The target is a Rieske (2Fe-2S) domain protein from Metallosphaera, with the sequence: MSREVEFFEVKGYPLMIFRDEGKERIWLAGCPHKRRPLSNSQVSGKVIRCPFHGAEFDLSSGRLVKPPDSKTPCPNDCSLVEVKLVNGEPLFSREPFVPSLPRKE

The starting binder is a nanobody (VHH) of 117 residues: EVQLVESGGGLVQPGGSLTLSCAASGFSISGYGMAWYRQAPGKKRELVAYIFKNGTELYMKSVKGRFTISRDNAKNSVYLQMNSLRAEDTAVYYCAASRKLLRPDYWGQGTLVTVSS

Both chains are numbered sequentially, with no antibody numbering scheme. The site on the target includes the strand running from E6 to V10, the strand residue L85, and the loop residues K11, S39, N87 and G88. The nanobody meets it mainly through CDR2: binder Y59 pairs its backbone with that of target E9, binder N54 hydrogen-bonds to the backbone of target N87, and nearby side chains pack against the surface. From the binder framework, K64 adds a salt bridge to target E9.

All structures and outcomes here are computed predictions, and none has been tested experimentally. Each mutant is compared with the template, the best design up to that point.

The mutant L58Y, in CDR2, ranks far worse than the starting design. Binder L58 rests against target F8 and V10, a hydrophobic patch on the strand, whereas the tyrosine mutant cannot be placed on the target with confidence. A rigid ring with a polar tip may fit poorly in the space that leucine occupies.

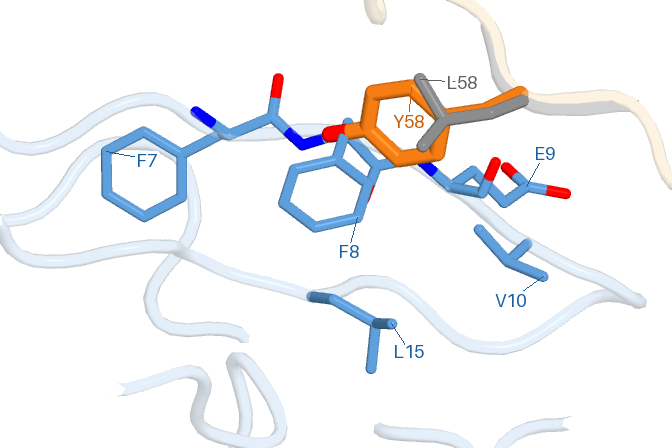
L58Y laid onto the earlier design's pose, with the old side chain in gray, the new one in orange, and target F7, F8, E9, V10 and L15 in blue. Here and below, any dashes link polar atoms that lie close in one sampled model; a bond that most other predictions lack is treated as absent in the text.

In CDR3, L101V comes out far behind in the prediction. The leucine only grazes target L85, yet with valine the model finds no reliable binding mode. So faint a contact does not explain so large a loss, although a shorter, β-branched side chain could alter the shape of the loop.

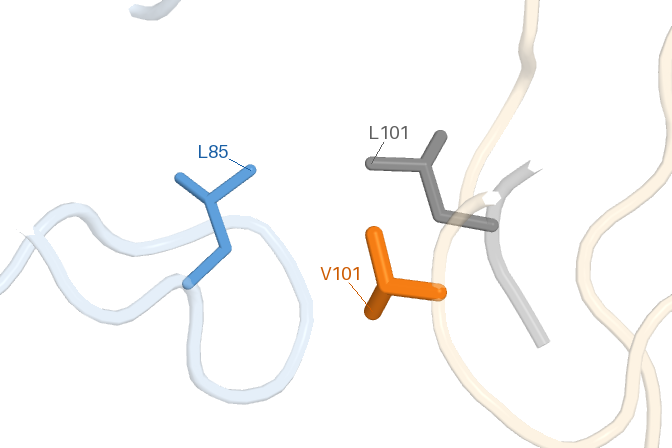
The L101V mutation beside target L85.

With E57H, in CDR2, the binder is less likely to bind, by the model. The glutamate makes only glancing contact with target E9 and V10, and the placement of the histidine mutant is uncertain. The mutation removes a negative charge and adds a ring, but the contacts do not show which change matters.

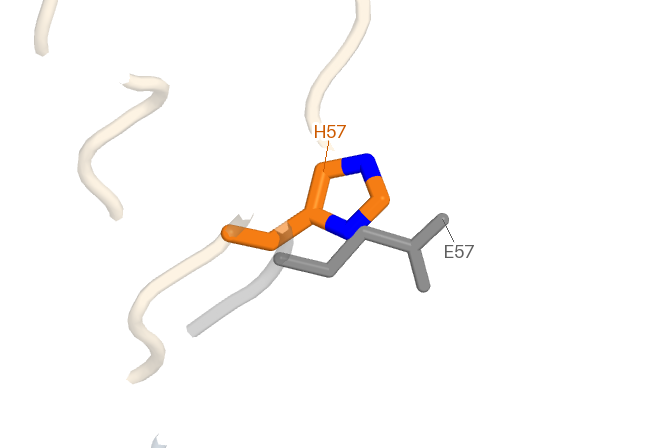
The E57H mutation, with no target residue near enough to draw.

E57D, at the same position, ranks far worse. The light contact with target E9 and V10 again gives way to an uncertain complex. Aspartate keeps the charge on a side chain one methylene shorter, so charge alone seems insufficient, and the reach or backbone preference of glutamate may also count.

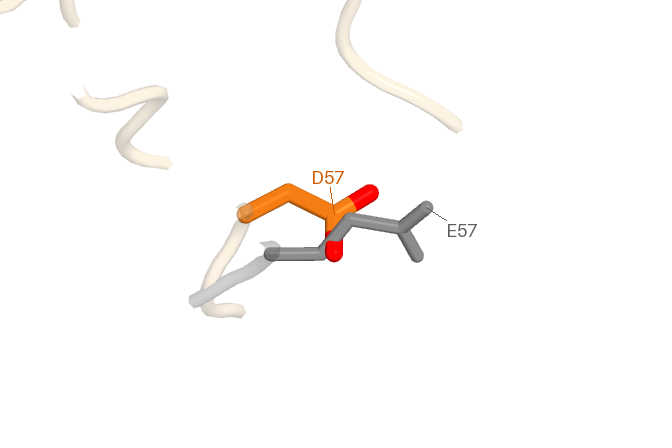
The E57D mutation, with no target residue within drawing distance.

The prediction puts L58V far behind the starting design. Where leucine packs against target F8 and V10, valine yields no dependable arrangement of the chains. It is still hydrophobic, but shorter and branched closer to the backbone. Taken with the tyrosine result, this suggests that the patch selects for shape as well as nonpolar character.

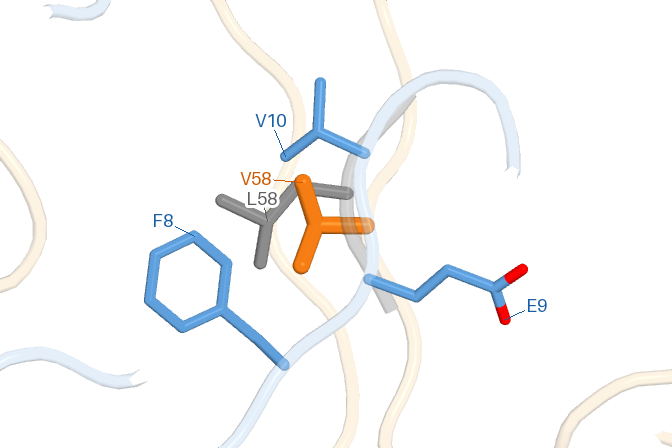
The L58V mutation with target F8, E9 and V10.

F52W, in CDR2, ranks far better and becomes the template. The phenylalanine lies against target L85, N87 and G88, and tryptophan keeps these contacts while also reaching target V10. Its broader ring plausibly covers more of the surface between loop and strand, where G88, having no side chain, lets a flat group approach the backbone.

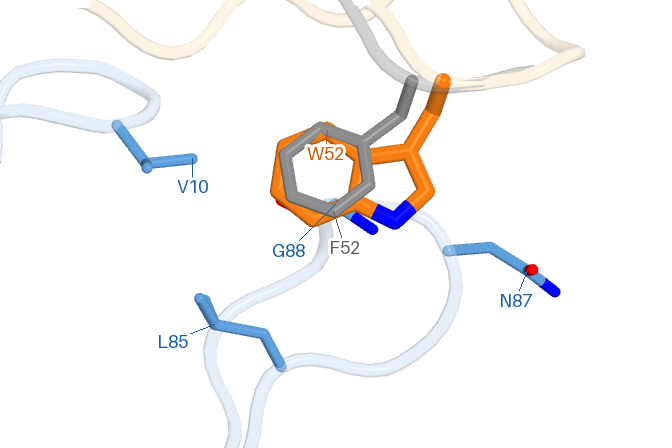
The F52W mutation among target V10, L85, N87 and G88.

On this template, W52S is far less likely to bind, by the model. The indole spans target V10, L85, N87 and G88, while the serine mutant has no well-defined position on the target. A small hydroxyl side chain probably cannot replace that broad packing surface, and W52 stays.

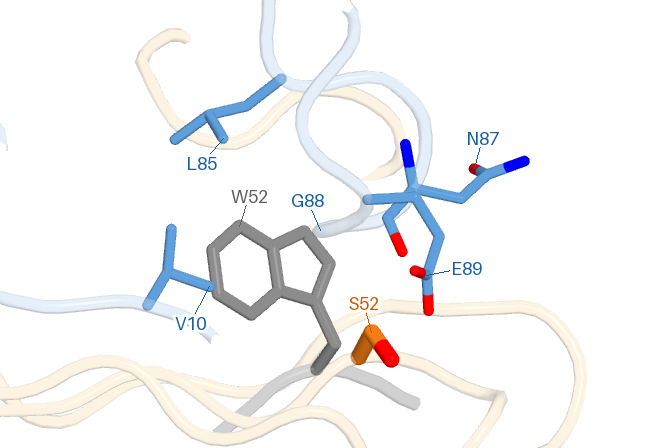
The W52S mutation with target V10, L85, N87, G88 and E89.

The CDR2 mutant T56G ranks worse. Threonine sits against target K11 and G88, whereas glycine makes no lasting contact. Elsewhere, binder W52 loses target V10, binder M60 loses target E6, and binder K61 loses a hydrogen bond to the backbone of target S39. New packing of binder L47 on target F8, and of binder L102 on target I17 and E24, does not compensate. Glycine may loosen the loop and let the nanobody shift.

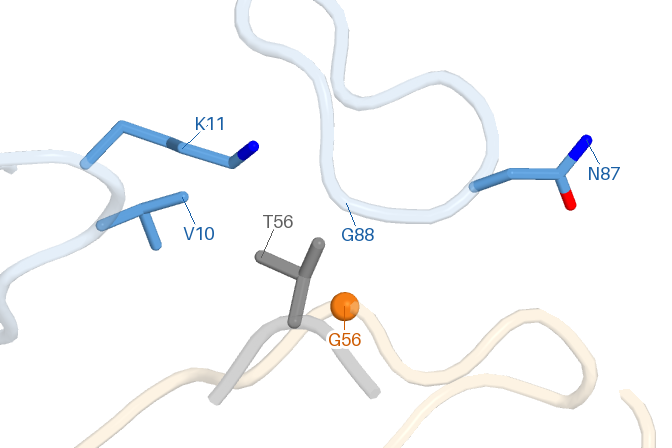
The T56G mutation near target V10, K11, N87 and G88.

S98A, in CDR3, comes out ahead in the prediction and is carried forward, making the template F52W+S98A. Neither serine nor alanine touches the target consistently, so the contacts leave the gain unexplained. Removing the hydroxyl may act indirectly, through the conformation of the loop.

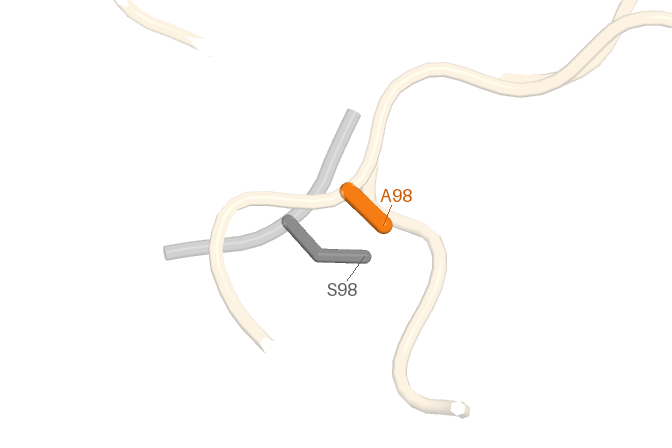
The S98A mutation, with no target residue close enough to show.

The mutant E57F ranks worse than this template. Glutamate brushes target E9, V10 and K11, and phenylalanine only brushes E9 and V10, so the ring finds little to pack against. Binder W52, M60 and K61 lose contacts with target V10, E6 and N40, respectively. Binder L47 and L102 gain packing on target F8 and I17, but binder E46 also approaches target E6, a pairing of negative charges that may add to the cost.

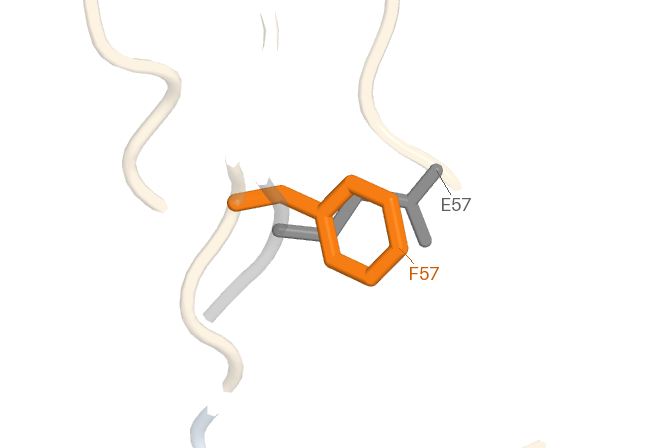
The E57F mutation, with no target residue in drawing range.

L102F, in CDR3, is more likely to bind, by the model, and the template becomes F52W+S98A+L102F. Leucine only skims target I17, R19 and E24, whereas phenylalanine settles against I17. The larger ring appears to close the distance to this hydrophobic strand residue, turning a marginal contact into a steady one.

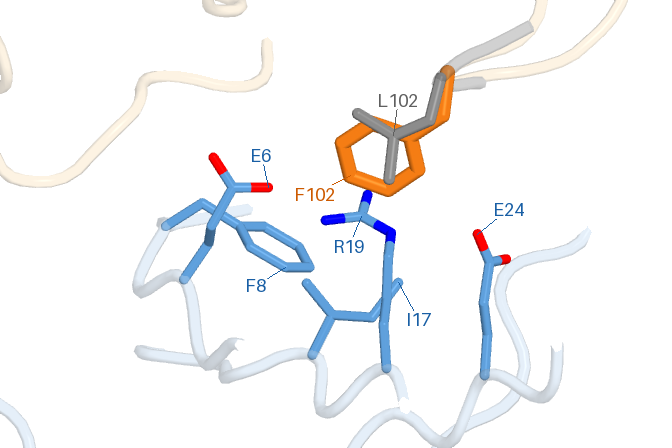
The L102F mutation with target E6, F8, I17, R19 and E24.

The reversion W52F ranks about the same as the template, which keeps its tryptophan. Phenylalanine holds target L85 and G88 but gives up V10 and N87. Meanwhile, binder T56 gains a hydrogen bond to the backbone of target G88, and binder F102 gains packing on target R19, which may offset the loss. The earlier advantage of tryptophan thus seems to depend on background: with A98 and F102 present, either ring serves.

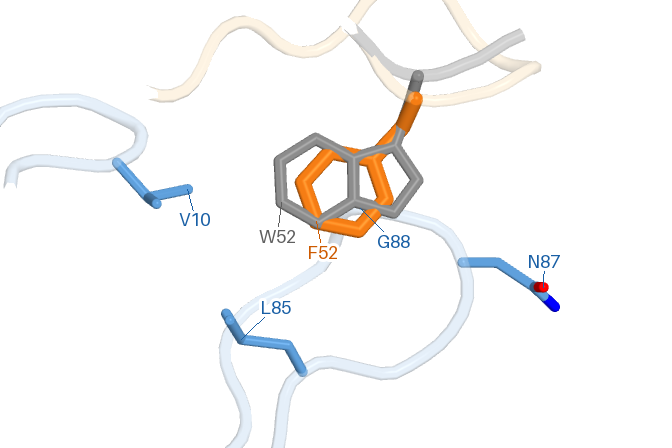
The W52F mutation among target V10, L85, N87 and G88.

R103K, in CDR3, comes out about level in the prediction and is not carried forward. Arginine forms a salt bridge with target E24, while lysine, though also positive, makes no persistent contact with the target. That salt bridge therefore appears to contribute little, as is common for ion pairs that compete with water.

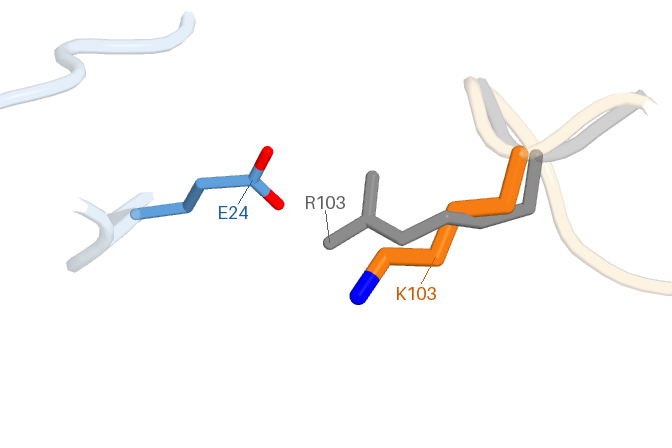
The R103K mutation beside target E24.

With F102T, the design ranks far worse. The ring's packing on target I17 is exchanged for packing and a hydrogen bond between threonine and target E24. Binder L47 gains target F8, but binder W52, M60 and K61 lose contacts with target V10, E6 and S39, respectively. A small polar residue seems a poor substitute for hydrophobic bulk here, even when it finds a hydrogen-bonding partner.

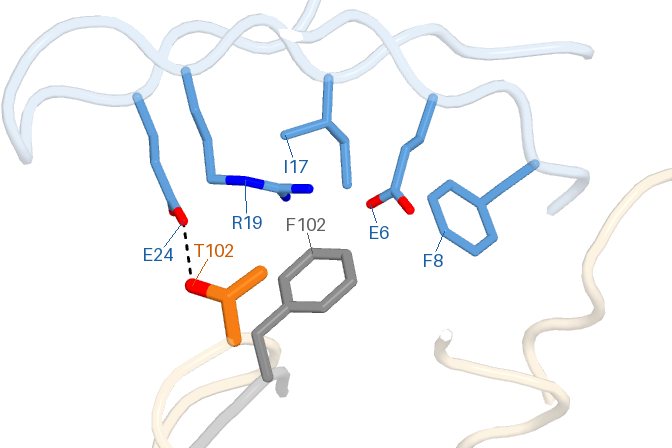
The F102T mutation with target E6, F8, I17, R19 and E24.

L58V, now made on F52W+S98A+L102F, falls far behind in the prediction. This time valine contacts target F8 and V10, as leucine does, and binder F102 even adds packing on target F8 and R19. The contacts alone do not account for the drop. Valine may fill the patch less snugly, which would fit its poor showing in both backgrounds.

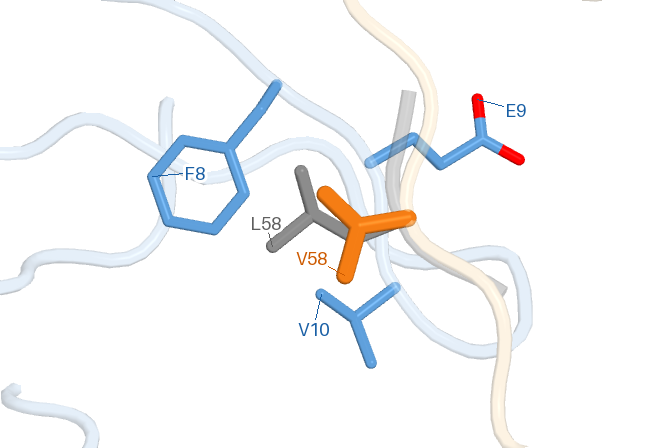
The L58V mutation shown against target F8, E9 and V10.

By the model, T56Y is less likely to bind than the template. Tyrosine retains the threonine's contacts with target K11 and G88 and extends to target E89, so no lost contact explains the result. Since glycine also ranks worse, the position may suit a compact side chain that touches the target while restraining CDR2.

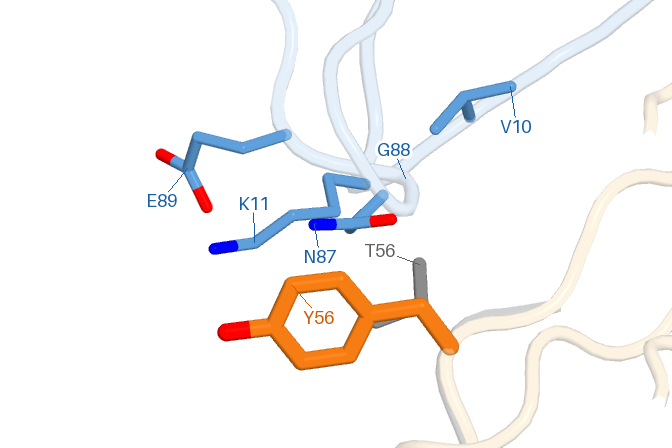
The T56Y mutation near target V10, K11, N87, G88 and E89.

The mutant W52L ranks far worse. In place of the tryptophan's packing on target V10, L85, N87 and G88, the model offers no trustworthy complex. Leucine is hydrophobic but lacks a flat face, and its result, alongside those of serine and phenylalanine, suggests that this surface prefers an aromatic ring.

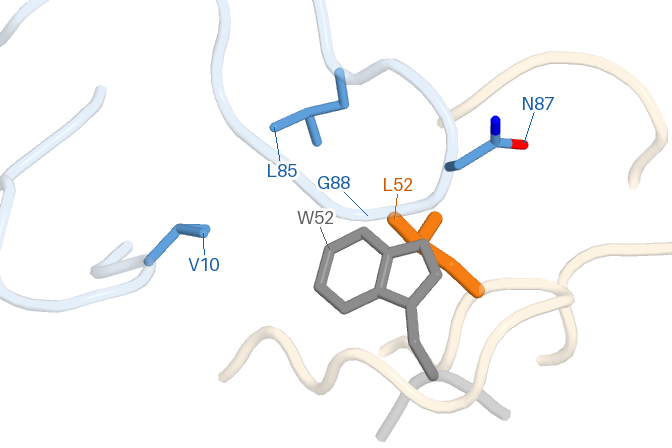
The W52L mutation among target V10, L85, N87 and G88.

The best design of the series is F52W+S98A+L102F, which ranks far better than the start and has a confidently predicted interface. Its sequence is: EVQLVESGGGLVQPGGSLTLSCAASGFSISGYGMAWYRQAPGKKRELVAYIWKNGTELYMKSVKGRFTISRDNAKNSVYLQMNSLRAEDTAVYYCAAARKLFRPDYWGQGTLVTVSS

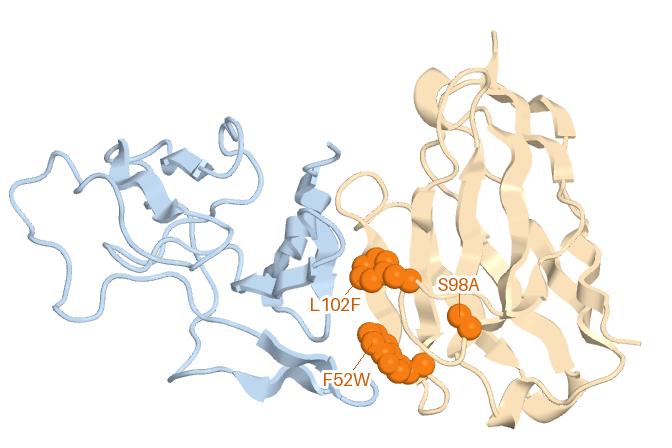
The whole final complex, with the target in pale blue, the binder in pale orange, and the side chains changed by F52W+S98A+L102F as orange spheres.

Against this target, the predictions favor a binder with well-fitted hydrophobic side chains at positions 52, 58 and 102. Position 52 calls for an aromatic ring over target L85 and G88, with tryptophan far ahead in the starting background and phenylalanine its equal in the final one. Position 58 does best with leucine on target F8 and V10, and position 102 with phenylalanine on target I17. In support, the model prefers threonine at binder position 56 and, despite little or no direct contact, glutamate at 57, alanine at 98 and leucine at 101.

Around these residues, binder Y59 and K61 pair their backbones with target E9 and F7, and binder M60 packs against target E6 and F8. Binder N54 hydrogen-bonds to target N87, binder K61 to target S39 and N40, and binder K64 forms a salt bridge with target E9. None of these binder positions is varied, so their individual worth is unknown, while the salt bridge from binder R103 to target E24 appears dispensable.

The predictions disfavor serine or leucine at binder position 52, valine or tyrosine at 58, glycine or tyrosine at 56, and a small polar residue such as threonine at 102. They also caution against treating lightly contacting positions as free to change, since even the conservative mutations E57D and L101V rank far worse.